The binder covers a helical surface on the target, a large ribosomal subunit protein bL12 C-terminal domain-containing protein. On this surface, isoleucine and leucine side chains lie among lysines, glutamates and an arginine. The starting design is a 70-residue minibinder that meets it with helices 1 and 3.

Target sequence: MAMAMPAKGMSPGTTSASSAPPTETAPPVEKKEKTEFEVKLESFTPEGKIKVIKEVRSITNLGLKEAKELVEKAPIVVKSNVPKADAEAMKKQLEAAGAKVALE

Starting binder: SIRYLVDRAIYYGKRFLKEGEFRNYYFTRDLVMEIRRRVMSGEARLTDDDRMDYETVAVVARDDYRRRNQ

Predicted complex (target, then binder):
Amino acid sequence: MAMAMPAKGMSPGTTSASSAPPTETAPPVEKKEKTEFEVKLESFTPEGKIKVIKEVRSITNLGLKEAKELVEKAPIVVKSNVPKADAEAMKKQLEAAGAKVALE
Amino acid sequence: SIRYLVDRAIYYGKRFLKEGEFRNYYFTRDLVMEIRRRVMSGEARLTDDDRMDYETVAVVARDDYRRRNQ
């Protein structure tokens, strides 16, 4: 049986070892931390809506009407392709205004 | 001062959005109208931040009021 090796029952103990070195690249690669994020507005409090819209205007450079409409569509991504540090800052600003925000 | 008017407009607008009492909307509306009048007449000048604040509260409160009255 020429192909036994990989299949069933063949190597009863052939490798205790771990010949498999850490496939390492795996964890770190997936790997390397994400370098770009999406800032997603999940929800907001009614009384915080005014400030959330103001922050979204600053983040997106949209006009007031467009930013209001965007916020009203939550849950929605307000900005994408944002570097990690900027995304975290935007999340903090929106949360301080009474929003719930996810970075994806 | 004009800043006081902006602060009061935001205060009543937030209360209207939270509690839904129409009197707070009417206070907000009247304050926004007076702010606009002073700015358009040149009697007052707003920082960009205050202008964003009062414009935002004006639109948000009006639309919520219209929604509640349908």

All structures and outcomes here are computed predictions rather than measurements, and real binding may differ. Each trial mutates the parent sequence, meaning the best binder so far, and is compared with it.

## Trial 1: M52→E

The M52→E variant is predicted to bind far less strongly than the parent sequence. M52, on helix 3, lies against target K54 and R57, and with glutamate there the binder has no reliable placement. An acid would seem to suit these basic neighbours, so the contacts do not readily explain the loss. M52 stays.

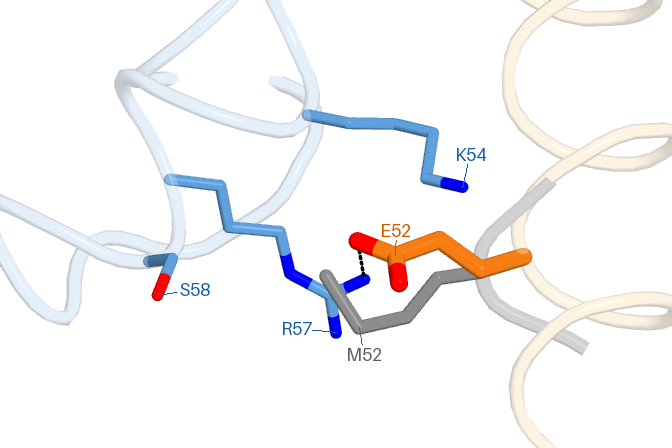
M52→E beside target K54, R57 and S58, with the old side chain gray, the new one orange and target residues blue. Only one of the repeated predictions is pictured each time, with dashes for its possible hydrogen bonds; the text counts only contacts that most of the models share.

## Trial 2: G13→A and K14→R

The modelled complex suggests that G13→A with K14→R tightens binding. On helix 1, position 13 only grazes target I50, before and after. K14 brushes target E47 and I50, whereas R14 rests against E47 and hydrogen-bonds to its backbone. That bond may help, as may alanine's greater helix propensity, but the trial cannot separate them. Both mutations are carried forward.

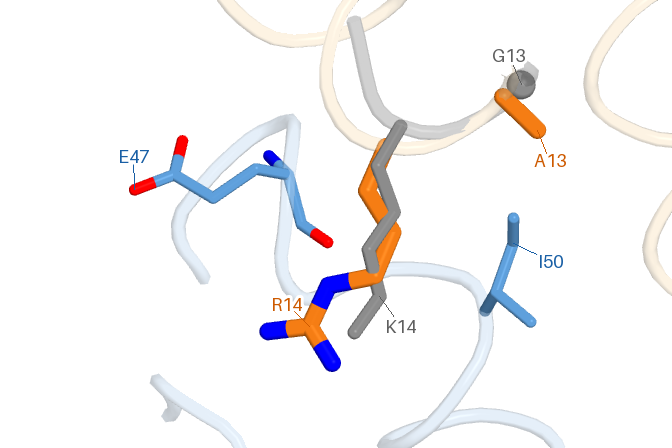
G13→A and K14→R with target E47 and I50.

## Trial 3: K18→R and D53→P

Together, K18→R and D53→P are expected to make binding much worse. In the parent sequence, K18 on helix 1 touches target E47, and D53 on helix 3 forms a salt bridge with target K54. The variant yields no dependable complex. Proline removes the charge and may distort the helix, though arginine could also contribute. Neither is kept.

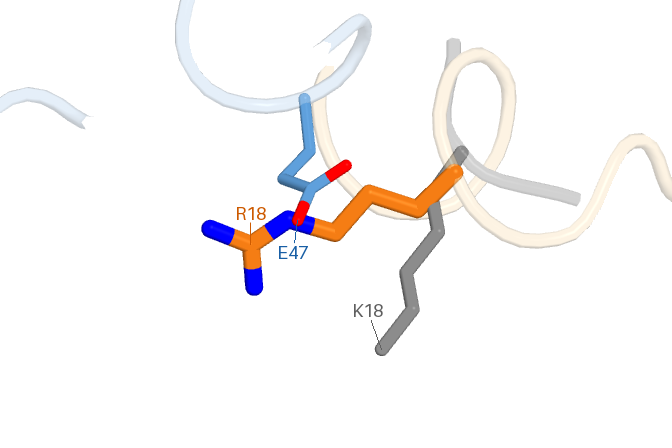
K18→R near target E47, with the variant laid onto the parent's pose.

## Trial 4: L17→Y and K18→R

The computed verdict on L17→Y with K18→R is sharply reduced binding. These helix 1 neighbours normally meet target I50 and E47, respectively, and once they are mutated the binder's position is uncertain. Tyrosine may be too bulky for the leucine's place, but its effect is not isolated. The parent sequence stands.

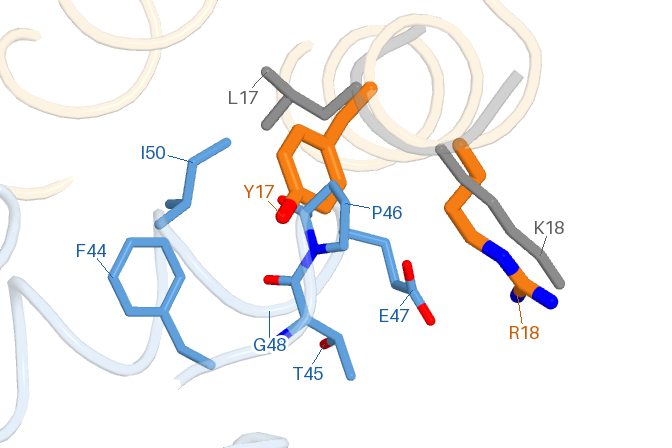
L17→Y and K18→R overlaid on the parent's pose, with target F44, T45, P46, E47, G48 and I50.

## Trial 5: L17→R

The L17→R variant is predicted to bind much more weakly than the parent sequence. L17 makes a nonpolar contact with target I50, and no convincing arrangement emerges with arginine. The likely cost is a large, charged group where a compact hydrophobic one fits. L17 is retained.

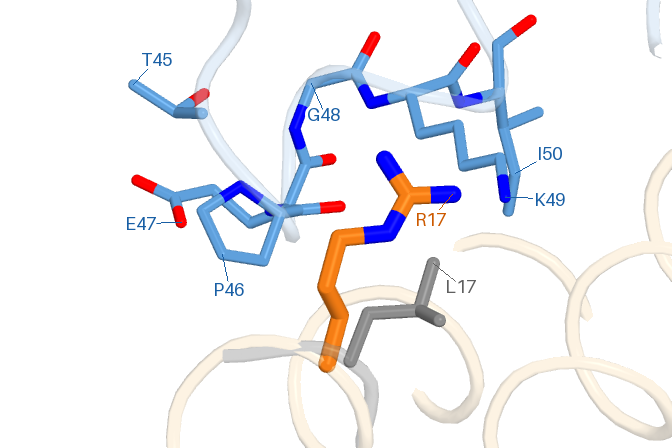
L17→R overlaid on the parent's pose, with target T45, P46, E47, G48, K49 and I50.

## Trial 6: D63→E

Modelling suggests that D63→E loosens binding. Either acid at this helix 3 position lies against target K68, forms a salt bridge with it and sits near the like charge of target E72. The unchanged contacts leave the decline unexplained. D63 stays.

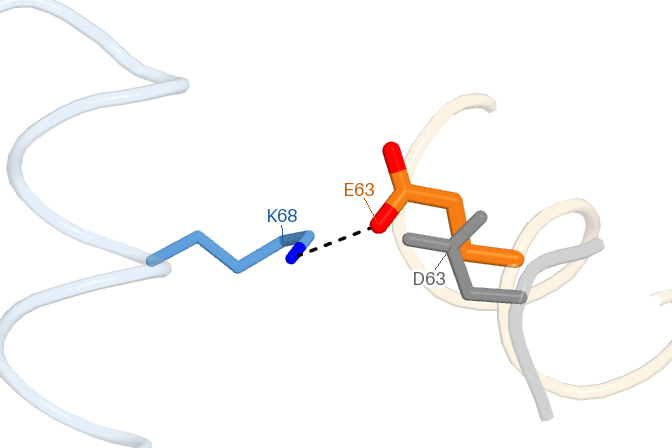
D63→E beside target K68.

## Trial 7: V57→R

V57→R is expected to make the design bind far worse. V57, on helix 3, sits against target I50, while the arginine variant cannot be placed with confidence. A long, charged side chain probably suits this hydrophobic contact poorly. The mutation is dropped.

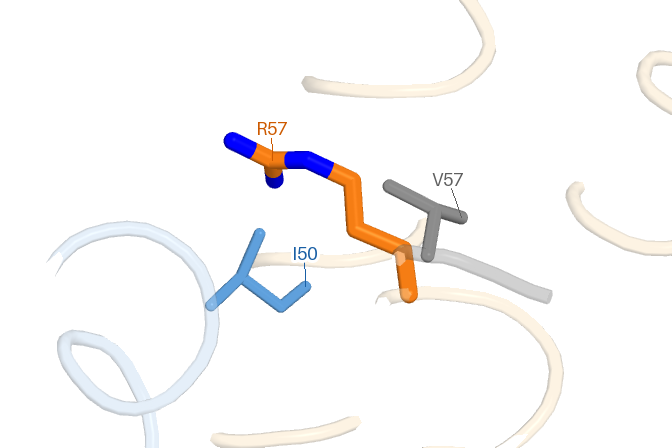
V57→R near target I50, with the variant laid onto the parent's pose.

## Trial 8: V57→I

The prediction for V57→I is essentially unchanged binding. Isoleucine meets target I50 just as valine does. The site appears to accept another branched hydrophobic residue without profiting from the extra carbon. The parent sequence keeps V57.

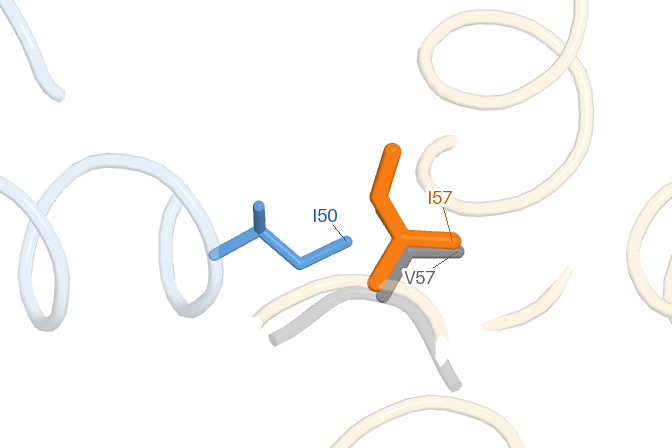
V57→I beside target I50.

## Trial 9: V57→K and V60→Q

With V57→K and V60→Q, the variant is predicted to bind far less strongly than the parent sequence. Both helix 3 valines contact target I50, and V60 also touches target K49. No trustworthy complex remains after the change. Polar side chains plausibly spoil the nonpolar cover over I50, although each mutation's share is unknown. Both valines stay.

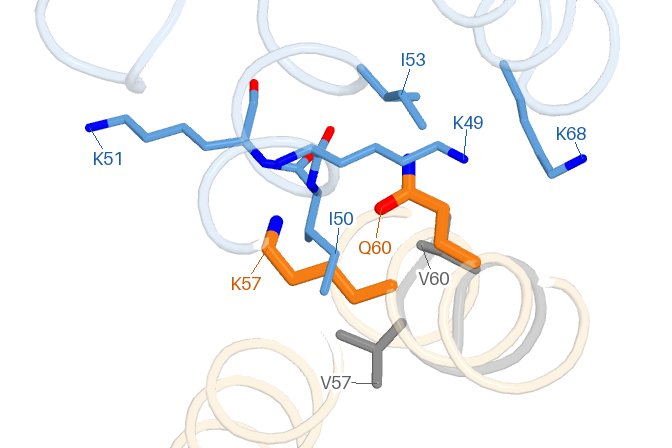
V57→K and V60→Q overlaid on the parent's pose, with target K49, I50, K51, I53 and K68.

## Trial 10: R14→K and D49→Y

The modelled complex indicates that R14→K with D49→Y loosens binding. K14 still touches target E47 but lacks arginine's hydrogen bond to that residue's backbone. On helix 3, Y49 trades the salt bridge to target K54 for a hydrogen bond and packing with the same lysine. Either lost interaction could account for the decline, and neither mutation is kept.

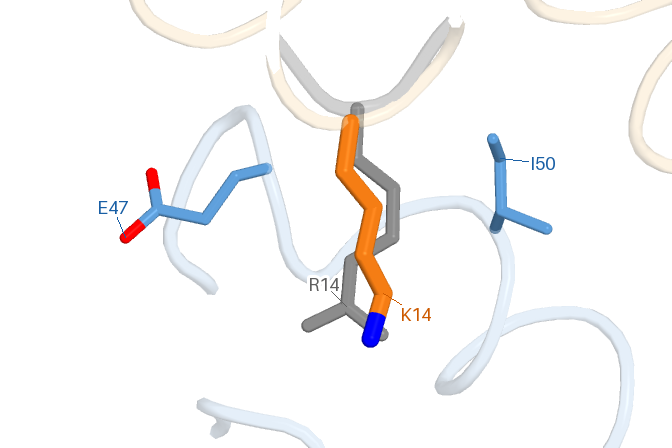
R14→K with target E47 and I50.

## Trial 11: M52→E and Y54→F

M52→E and Y54→F together are expected to make the design bind better. E52 keeps methionine's contact with target K54 but no longer packs against target R57, and binder D53 loses its packing against target K54. Binder position 54, also on helix 3, has no persistent target contact with either ring.

These contacts do not explain the gain. Since M52→E alone fares badly in trial 1, its effect seems to depend on context, whether F54, the helix 1 mutations or both. The pair joins the parent sequence.

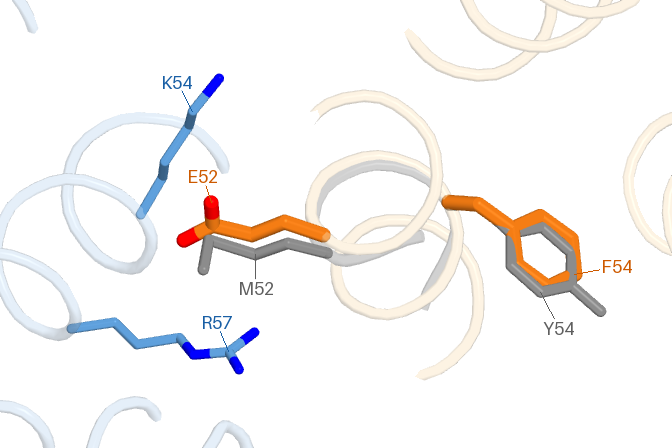
M52→E and Y54→F with target K54 and R57.

## Trial 12: K18→Y and V59→D

The computed verdict on K18→Y with V59→D is greatly reduced binding. K18 lies against target E47, and V59 on helix 3 against target L64 and K68; the variant has no well-defined docking position. Removing a positive charge beside glutamate and putting an acid beside leucine could both be costly. The pair is discarded.

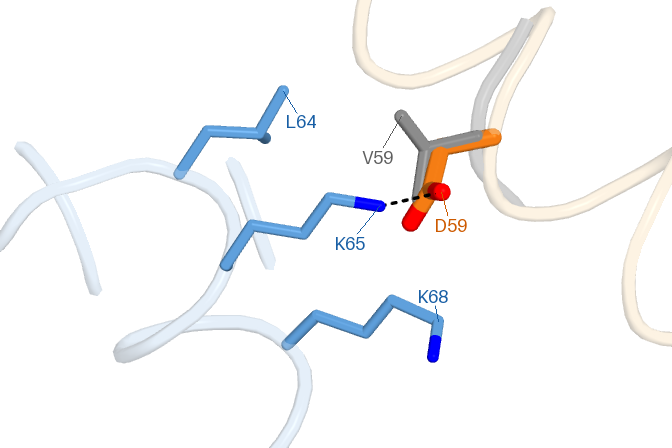
V59→D with target L64, K65 and K68.

## Trial 13: K18→R and E52→K

The variant carrying K18→R and E52→K is predicted to bind much less strongly than the parent sequence. The original residues touch target E47 and K54, respectively, but the new ones cannot be located reliably. K52 may be repelled by target K54 and R57. However, K18→R has now appeared in three heavy losses, never alone, so its role is unresolved. Neither is carried forward.

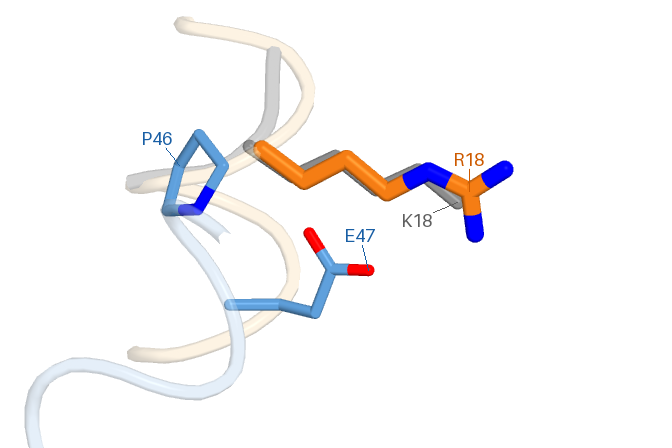
K18→R with target P46 and E47.

## Trial 14: T56→Q

Modelling suggests that T56→Q greatly loosens binding. T56, on helix 3, nestles among target I50, I53 and L64, and glutamine leaves the binding mode uncertain. Its longer, polar side chain probably fits this hydrophobic patch badly. The parent sequence is unchanged.

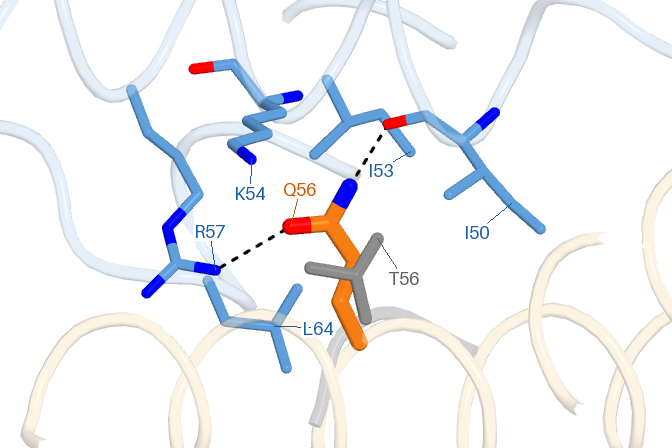
T56→Q with target I50, I53, K54, R57 and L64.

## Trial 15: T56→I

T56→I is expected to make the design bind better. I56 preserves the contacts with target I50, I53 and L64 and adds one with target K54. Isoleucine shares threonine's β-branching but replaces the hydroxyl with hydrocarbon, which likely matches the patch better. I56 enters the parent sequence.

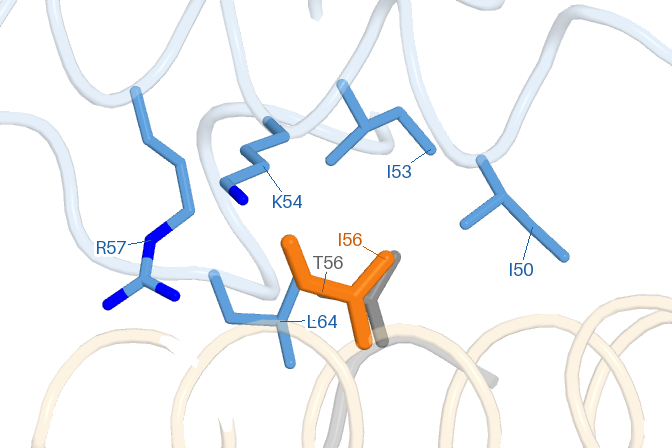
T56→I with target I50, I53, K54, R57 and L64.

## Trial 16: R14→Y

The prediction for R14→Y is severely reduced binding. Tyrosine still touches target E47 but loses the backbone hydrogen bond. Binder K18 and V59 lose their packing against target E47 and K68, respectively, and a salt bridge that the parent now makes from E52 to target R57 disappears.

New salt bridges, from binder E55 to target R57 and binder D63 to target K65, evidently do not compensate. Such scattered changes suggest that the binder shifts. R14 stays.

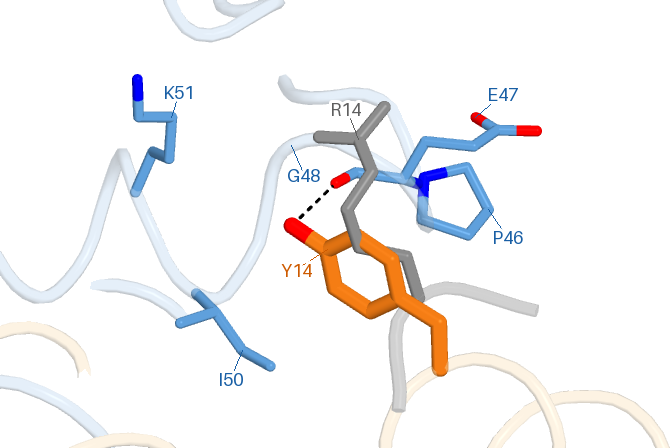
R14→Y with target P46, E47, G48, I50 and K51.

## Trial 17: K18→N

The K18→N variant is predicted to bind far more weakly than the parent sequence. Lysine lies against target E47, whereas asparagine only skims P46 and E47. Binder V59 also loses contact with target K68, and binder D63 is no longer near target E72. Lysine's reach and charge may help seat the binder. K18 is retained.

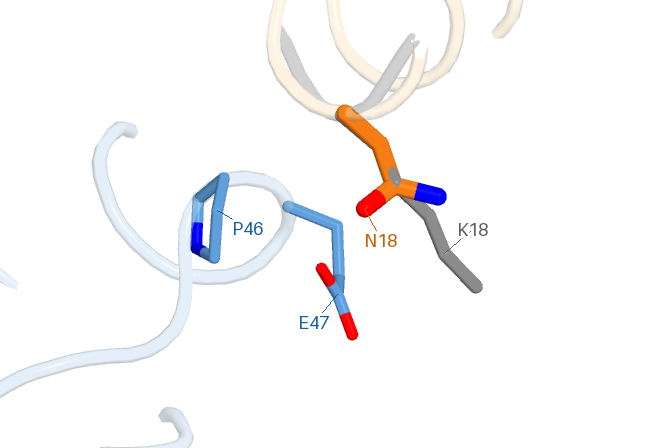
K18→N with target P46 and E47.

## Trial 18: D50→E

The modelled complex suggests that D50→E tightens binding. Neither acid at this helix 3 position makes lasting contact with the target. Elsewhere, binder R67 is no longer close to the like charge of target K49. Reduced repulsion or glutamate's higher helix propensity might help, but no direct contact explains the gain. E50 is kept.

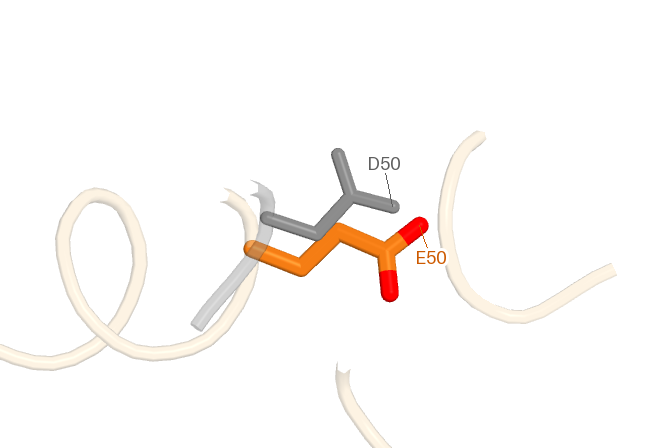
D50→E, with no target residue near enough to be drawn.

## The final design

The best design overall comes from trial 18 and carries G13→A, K14→R, D50→E, M52→E, Y54→F and T56→I. It is predicted to bind far better than the starting design, with a confidently modelled interface.

Final sequence: SIRYLVDRAIYYARRFLKEGEFRNYYFTRDLVMEIRRRVMSGEARLTDDEREDFEIVAVVARDDYRRRNQ

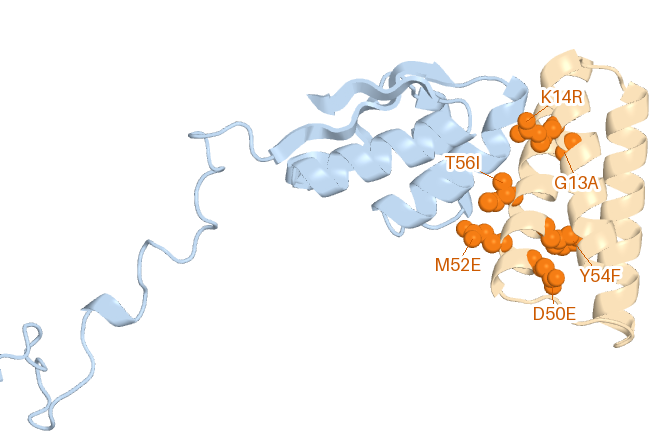
The whole final complex, with the target pale blue, the binder pale orange and side chains that differ from the start as orange spheres.

## What this target wants from a binder

The predictions favor branched hydrophobic side chains over target I50, I53 and L64. The binder supplies L17, I56, V57, V59 and V60, with isoleucine preferred to threonine at 56 and about equal to valine at 57.

Around this patch, they favor complementary charges. Binder R14 and K18 meet target E47, although R14's backbone hydrogen bond is not evident in the final complex. Binder D49 and D53 pair with target K54, E52 with target R57, and D63 with target K68. E52 is favored only in the company of other mutations, and A13, E50 and F54 accompany gains with little or no target contact.

The clearest things to avoid, each predicted to weaken binding alone, are arginine at binder 17 or 57, glutamine at 56, tyrosine at 14, asparagine at 18 and, less severely, glutamate at 63. Proline at 53, lysine at 52 and polar residues at 59 or 60 also look unfavorable, though that evidence comes only from paired mutations.